Target, a nucleotidyltransferase domain-containing protein from Marivirga: MDRENRNNKGTDIQNALNIAKKYRDVVSDLPHFNELWLFGSFVRGDFHKDSDLDIAVIFDNYQSKMDIQLELMRLRRNIDSRIEPHPFRKVEFNSYNPLIDEIKKYGKVIS

Starting antibody Fv, with heavy chain (HC) and light chain (LC) each numbered sequentially: VH: DVQLQESGPGLVKPSQSLSLTCSVTGYSISRPRILSWIRQFPGNKLEWMGYIYTELLTSFNPSLKSRFSITRDTSKNQFFLKLNSVTTEDTATYYCTRTQNRHKYILFWGQGTSVTVSS VL: DIQLTQTTSSLSASLGDRVTISCRASQDADNRLNWYQQKPDGTVKLLIYYASNLHSGVPSRFTASGSGRDYSLAISNLEQEDIATYFCQQYWSLTWTFGGGTKLEIK

Here is the predicted structure of the unmutated complex.
Amino acid sequence: MDRENRNNKGTDIQNALNIAKKYRDVVSDLPHFNELWLFGSFVRGDFHKDSDLDIAVIFDNYQSKMDIQLELMRLRRNIDSRIEPHPFRKVEFNSYNPLIDEIKKYGKVIS
Amino acid sequence: DVQLQESGPGLVKPSQSLSLTCSVTGYSISRPRILSWIRQFPGNKLEWMGYIYTELLTSFNPSLKSRFSITRDTSKNQFFLKLNSVTTEDTATYYCTRTQNRHKYILFWGQGTSVTVSS
Amino acid sequence: DIQLTQTTSSLSASLGDRVTISCRASQDADNRLNWYQQKPDGTVKLLIYYASNLHSGVPSRFTASGSGRDYSLAISNLEQEDIATYFCQQYWSLTWTFGGGTKLEIK
Repeated sequence: MDRENRNNKGTDIQNALNIAKKYRDVVSDLPHFNELWLFGSFVRGDFHKDSDLDIAVIFDNYQSKMDIQLELMRLRRNIDSRIEPHPFRKVEFNSYNPLIDEIKKYGKVIS
Repeated sequence: DVQLQESGPGLVKPSQSLSLTCSVTGYSISRPRILSWIRQFPGNKLEWMGYIYTELLTSFNPSLKSRFSITRDTSKNQFFLKLNSVTTEDTATYYCTRTQNRHKYILFWGQGTSVTVSS
Repeated sequence: DIQLTQTTSSLSASLGDRVTISCRASQDADNRLNWYQQKPDGTVKLLIYYASNLHSGVPSRFTASGSGRDYSLAISNLEQEDIATYFCQQYWSLTWTFGGGTKLEIK
């Protein structure tokens, strides 16, 4: 209906994708990094400038979720403070889980 | 160009500690990279010993248990191996390496340094 | 952890031959498998990454394939410079492991 409102929504989504690509480029340097997905409010279509950018970061494995989480939070500092990283092991990401099912069904892999 | 060079003693007595240095040129290790020690035994078998990315993000071969540590000094552009309580089974050529981050293959290898553990 | 088995420890072949070197993982490595060449002087270089991708500057007579637990490296039109030991390496698990190596000699 409102053409300008549709264009603003598309611009917000493209900005989220651009931020996610910058984050992917940085986190892909991490040991055992596999892939990265954008999900959350982006996938529900209610993303706006104040929304968290929910990003699933998939690793083949890692030793400590807490240590990987700390590094993921450190790495967002020079990109965007709205990034909310969620680390997963690949075996965990391949299991039945409502959050993982949502990410895989509605999320967007950032390649 | 990125280069890695091992240095340290060629002979160590049993029960002592082995310490090796990897000197890095061509980039600053203050930018985290996957930096590893790999050794090659007589008979050519290769063993990955561990990596450091940051002090919080490391991985060690369980076969080395608590004997092995890897550390770095970003001001000197060096990273280090320490292997405690060595035996003759630790006789090997030791390589320091850097893994290419995106594709996870070992791209940069040092020349290797021979270490003999002997009385 | 994942053990890698290269059942052939040494091969003898003639110039111009094609050889195939096998690498079997103790569990699915999901293509996180690389191949390295170590020359007699001890220098090591990457040949193949992610199971089948030829690294830049490596001659096209090197090829690789495989998935799951079974991987192979093939060398066509063998040349004198191919005298080396060939290692597979997996990076799926936290503990990286190498195969035992396959030494190639030209008779």

All structures and outcomes here are computed by a model, and none has been measured.

## Trial 1: HC H103D

In silico, the affinity of the HC H103D variant is on par with that of the incumbent, the best design so far, which at this point is the starting Fv. Neither histidine nor aspartate at this CDR-H3 position makes a steady contact with the target, which probably explains why the new negative charge matters so little. H103 stays.

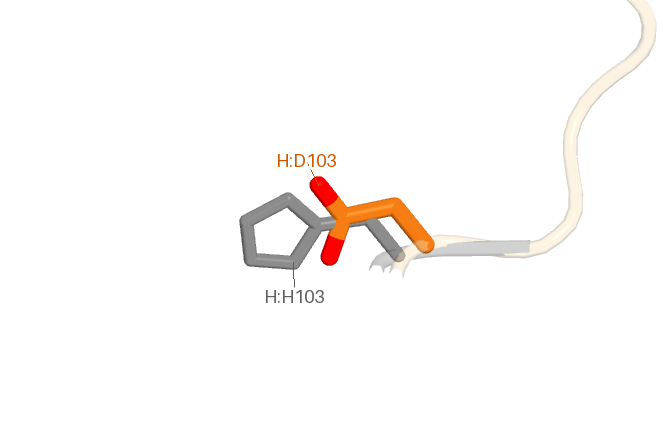
HC H103D, with no target residue near enough to draw; in all close-ups the old side chain is gray, the new one orange and target residues blue. Throughout, dashed lines are the polar contacts of just the one model drawn; the text goes by what most predictions agree on, which may be fewer bonds.

## Trial 2: LC S93L

With LC S93L included, the binder is expected to underperform the incumbent. The serine, in CDR-L3, only grazes target H32, and with leucine the model cannot place the complex reliably. So faint a starting contact says little about the cause, though the bulkier side chain may fit poorly in this loop. S93 stays.

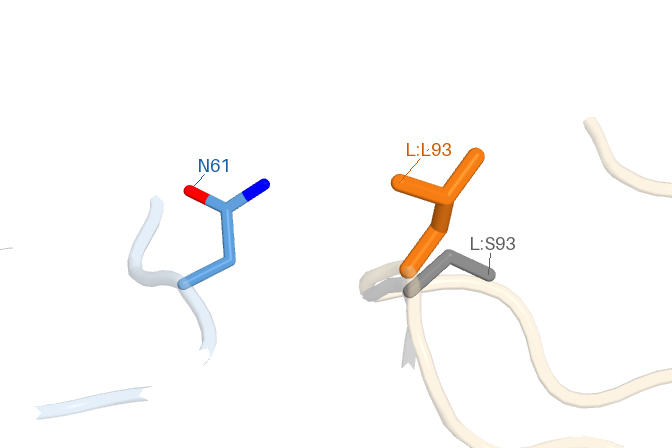
LC S93L beside target N61.

## Trial 3: LC Y91K

The LC Y91K binder is predicted to bind about as strongly as the incumbent. This CDR-L3 tyrosine brushes target H32 and D60, while lysine brushes only H32 and forms no salt bridge with D60. HC K104 also loses its hydrogen bond to the backbone of target L30. These contacts appear to count for little, and the mutation is not adopted.

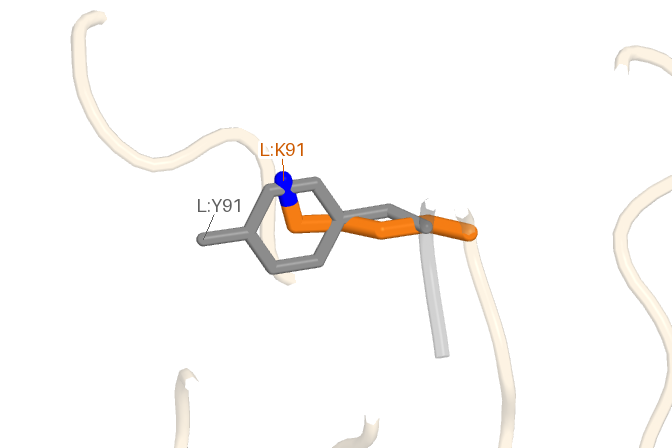
LC Y91K, with no target residue close enough to show.

## Trial 4: HC T54N

In silico, HC T54N improves affinity over the incumbent. Threonine at this CDR-H2 position hardly reaches E71, on a target helix, whereas asparagine forms a hydrogen bond with it. The amide extends slightly farther and is a good donor for a carboxylate, which likely accounts for the gain. T54N is carried forward.

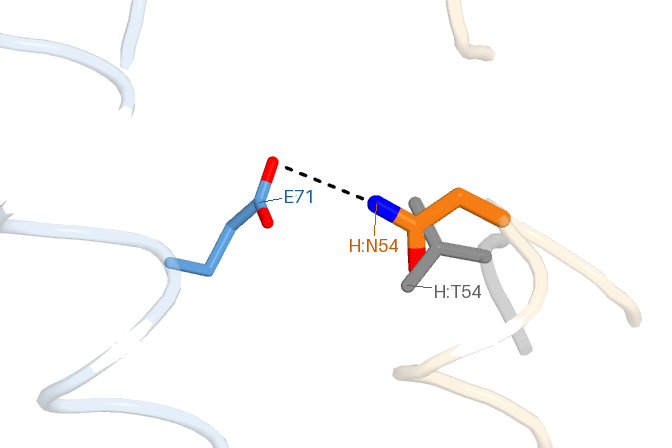
HC T54N with target E71.

## Trial 5: HC L57N

As long as it carries HC L57N, the binder is expected to fall far short of the incumbent. In CDR-H2, L57 rests against target D67, I68 and E71, where it can cover the isoleucine and the nonpolar stems of the two acids. The asparagine variant yields no dependable model of the complex. Its side chain is similar in size but polar, suggesting that this patch needs a hydrophobic partner. L57 stays.

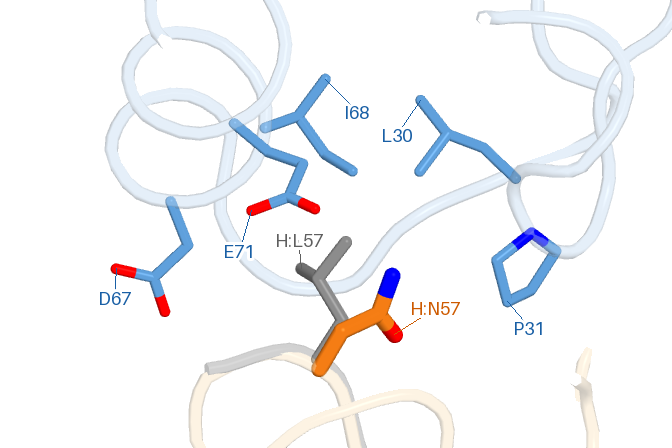
HC L57N among target L30, P31, D67, I68 and E71.

## Trial 6: LC R32Y

LC R32Y is predicted to bind much more weakly than the incumbent. The CDR-L1 arginine forms a salt bridge with target D60. Tyrosine lies against D60 and hydrogen bonds to both it and target N34, while LC D30 gains a salt bridge with target K90. However, HC Y53 loses contact with target E71, and LC W92 with D60. The new bonds apparently cannot make up for the lost charge pair and packing, so R32 stays.

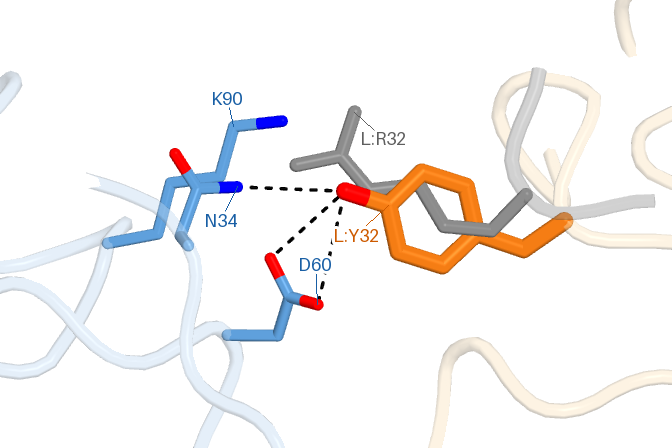
LC R32Y with target N34, D60 and K90.

## Trial 7: HC N54K

Computed affinity for HC N54K declines relative to the incumbent. Lysine replaces the hydrogen bond to target E71 with packing and a salt bridge, and LC R32 gains packing against target D60. But the lysine also brings its positive charge close to target R74. That repulsion may outweigh the salt bridge, whereas neutral asparagine engages E71 without such a cost. N54 stays.

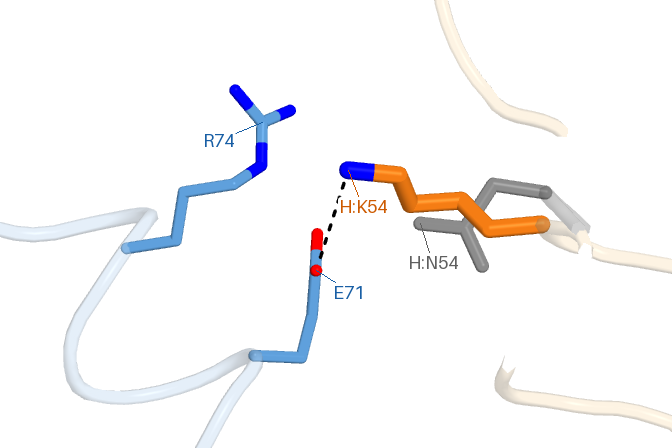
HC N54K near target E71 and R74.

## Trial 8: HC L57P

With HC L57P, the binder is expected to trail the incumbent by a wide margin. The model no longer settles on a binding arrangement. Proline is largely nonpolar, but it probably lacks leucine's reach toward target D67, I68 and E71, and its ring may distort the CDR-H2 backbone. L57 is retained.

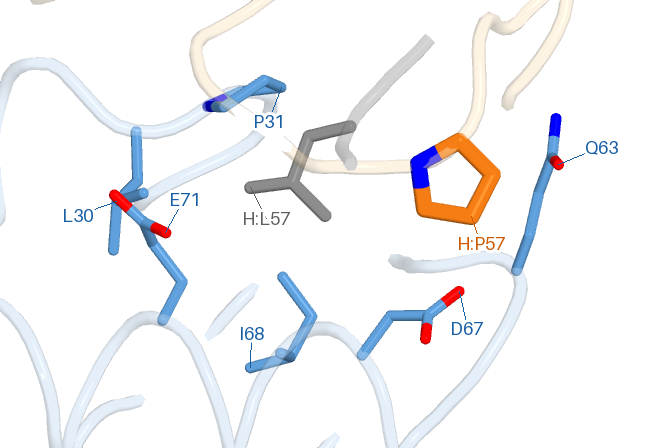
HC L57P laid onto the incumbent's pose, with target L30, P31, Q63, D67, I68 and E71.

## Trial 9: HC Y53P

The HC Y53P binder is modelled as binding far more weakly than the incumbent. This CDR-H2 tyrosine lies across target D29, L30, P31 and E71, linking a loop and a helix of the target. With proline, the predicted placement is too uncertain to read contacts from. Loss of the broad aromatic surface is a plausible cause, though backbone strain could contribute. Y53 stays.

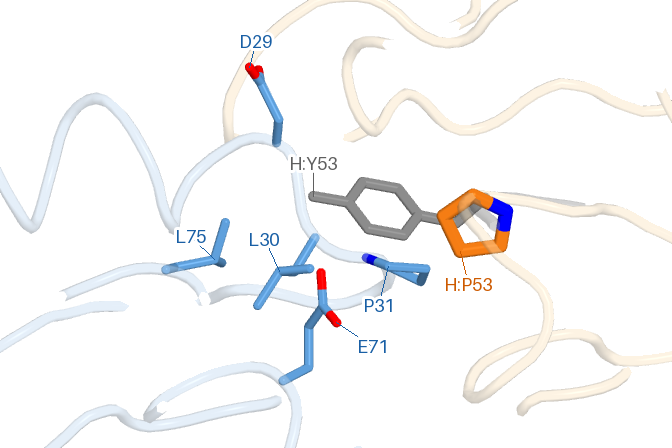
HC Y53P with target D29, L30, P31, E71 and L75.

## Trial 10: HC S59N

In silico, the HC S59N variant's affinity rises above the incumbent's. Serine at this CDR-H2 position just skims target Q63, while the larger asparagine packs against it. Elsewhere, LC R32 comes near the like charge of target K90, and HC N101 stops packing against target D29. The closer fit to Q63 seems to outweigh both, and S59N joins T54N in the incumbent.

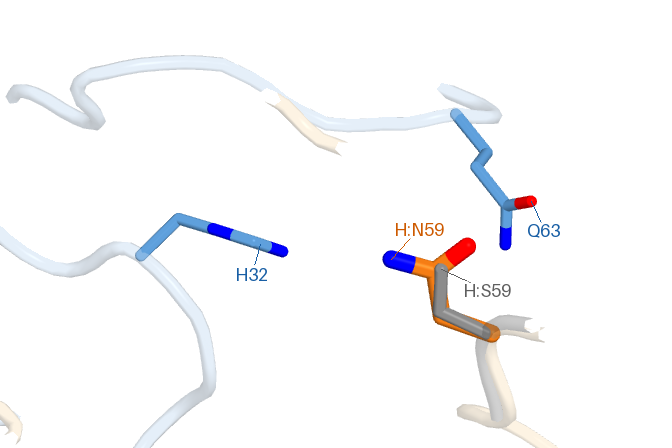
HC S59N with target H32 and Q63.

## Trial 11: HC Y53S

A binder carrying HC Y53S is expected to do far worse than the incumbent. Serine keeps a hydroxyl but lacks the ring that covers target D29, L30, P31 and E71, and the model finds no convincing complex. Since serine does not restrict the backbone as proline does, the missing ring is the simplest explanation for both results. Y53 is retained.

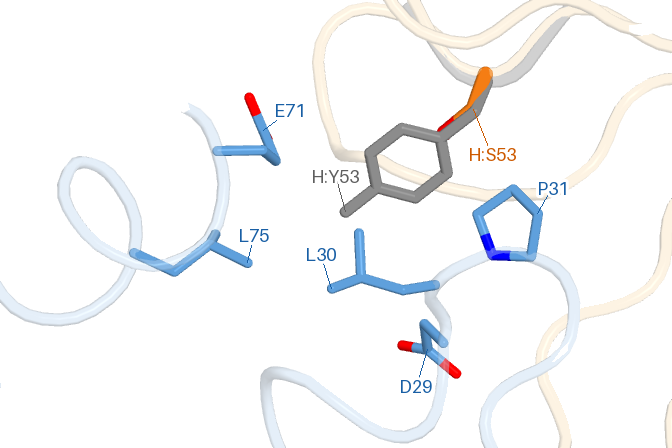
HC Y53S alongside target D29, L30, P31, E71 and L75.

## Trial 12: HC I34V

HC I34V is predicted to bind more strongly than the incumbent. Both isoleucine and valine at this CDR-H1 position sit against target P31. The differences appear in CDR-H3, where HC R102 gains packing against target S28, and HC K104 against target F33. Removing one methylene may let the target settle closer while preserving the hydrophobic contact. I34V is carried forward with T54N and S59N.

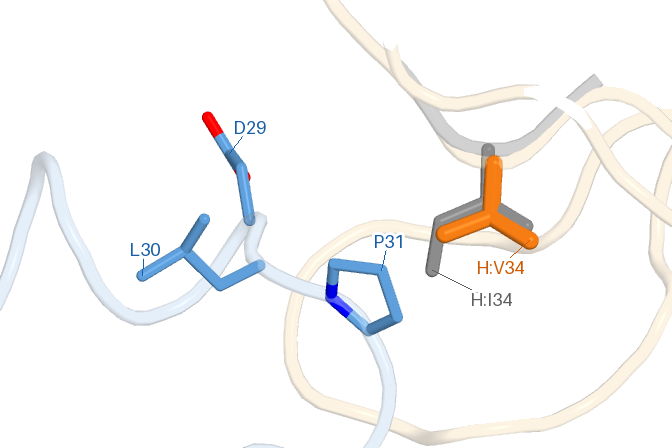
HC I34V with target D29, L30 and P31.

## Trial 13: LC R32N

Computed affinity for LC R32N drops steeply relative to the incumbent. Arginine both packs against target D60 and pairs with its charge, but the short, neutral asparagine scarcely reaches it. HC K104 picks up a salt bridge with D60, and HC N59 gains a hydrogen bond to target Q63 as the HC T58 backbone loses one. Together with R32Y, this suggests that D60 is best met by a positive charge from this particular position. R32 stays.

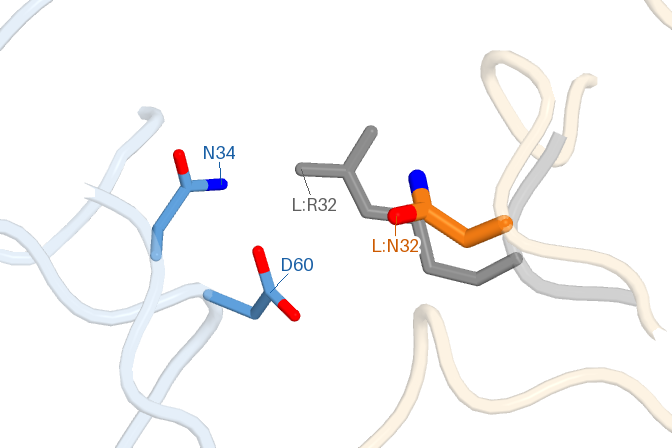
LC R32N with target N34 and D60.

## Trial 14: HC V34F

With HC V34F in place, the binder is expected to underperform the incumbent badly. Valine fits against target P31, but phenylalanine leaves the model without a trustworthy pose. The predicted order of valine, then isoleucine, then phenylalanine points to a tight space that an aromatic ring would overfill. V34 stays.

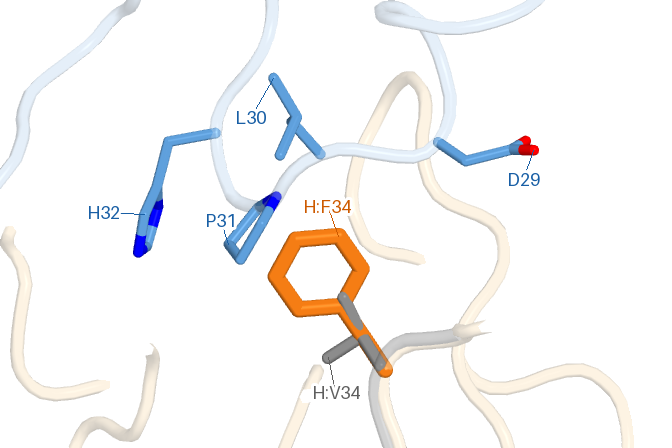
HC V34F laid onto the incumbent's pose, with target D29, L30, P31 and H32.

## Trial 15: LC L94R

The LC L94R binder is predicted to bind much more weakly than the incumbent. The CDR-L3 leucine nestles among target H32, N61, Y62 and Q63. Arginine keeps N61 and Q63 and hydrogen bonds to the latter, but loses the aromatic H32 and Y62. Although the LC W92 backbone gains a hydrogen bond to N61, the HC T58 backbone loses its bond to Q63, and HC L56 and R102 come away from target D67 and S28, respectively. A compact hydrophobe seems to suit this site better than a long, charged side chain. L94 stays.

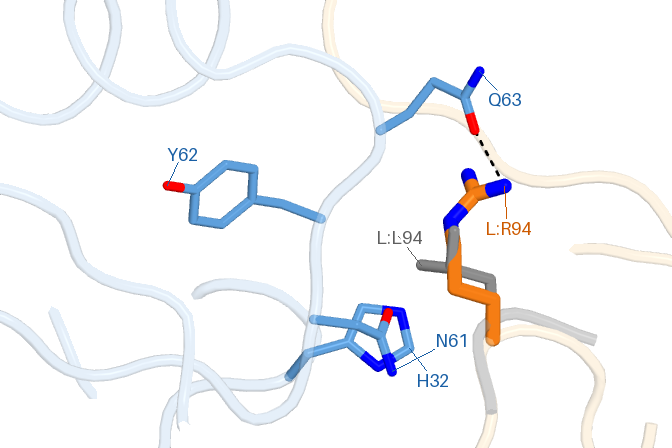
LC L94R among target H32, N61, Y62 and Q63.

## Trial 16: HC L57V

In silico, affinity with HC L57V falls far below the incumbent's. Valine keeps target E71 and touches target P31, but gives up D67 and I68. HC L56 gains contact with target L70 and E71, while the HC T58 backbone loses its hydrogen bond to target Q63. Taken with L57N and L57P, this suggests that the position needs leucine's length and shape as well as its hydrophobicity. L57 is retained.

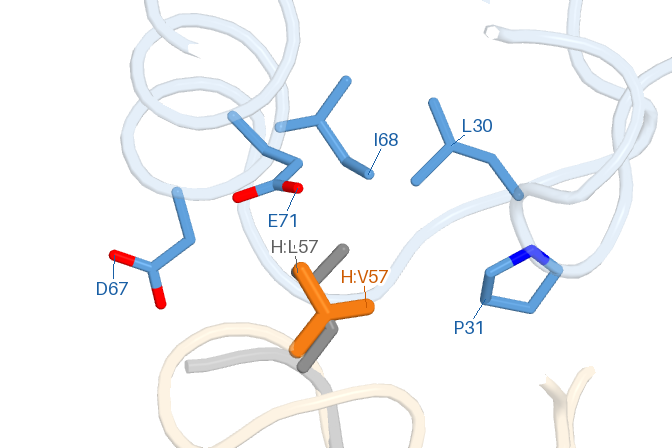
HC L57V with target L30, P31, D67, I68 and E71.

## What the predictions favor

The best design carries HC I34V/T54N/S59N. Its interface is modelled with confidence, and it is predicted to bind far better than the starting Fv.

Final sequence: VH: DVQLQESGPGLVKPSQSLSLTCSVTGYSISRPRVLSWIRQFPGNKLEWMGYIYNELLTNFNPSLKSRFSITRDTSKNQFFLKLNSVTTEDTATYYCTRTQNRHKYILFWGQGTSVTVSS VL: DIQLTQTTSSLSASLGDRVTISCRASQDADNRLNWYQQKPDGTVKLLIYYASNLHSGVPSRFTASGSGRDYSLAISNLEQEDIATYFCQQYWSLTWTFGGGTKLEIK

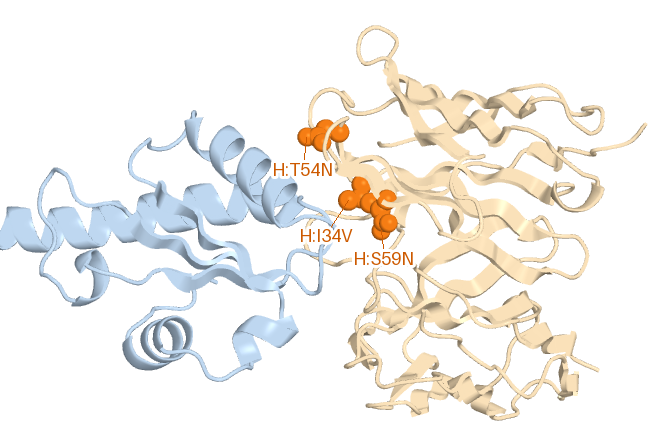
The final complex, with the target pale blue, the binder pale orange and the side chains of HC I34V/T54N/S59N as orange spheres.

The predictions favor closely fitted nonpolar packing on the target's L30 to H32 loop and its D67 to E71 helical face. That means a small aliphatic residue at HC 34 against P31, a broad tyrosine ring at HC 53 spanning L30, P31 and E71, and leucine at HC 57 over D67, I68 and E71. A leucine at LC 94 ties target H32 to N61, Y62 and Q63. HC Y51 and LC W96 also contact H32, though neither is tested here.

Around this core, the model prefers neutral amides at HC 54 and HC 59, facing target E71 and Q63, and arginine at LC 32 to pair with target D60. It disfavors extra bulk at HC 34 or LC 93, smaller or polar replacements at HC 53 and HC 57, a neutral residue at LC 32, and positive charge at LC 94 or at HC 54, close to target R74. New hydrogen bonds or salt bridges do not compensate in these predictions when established packing is lost.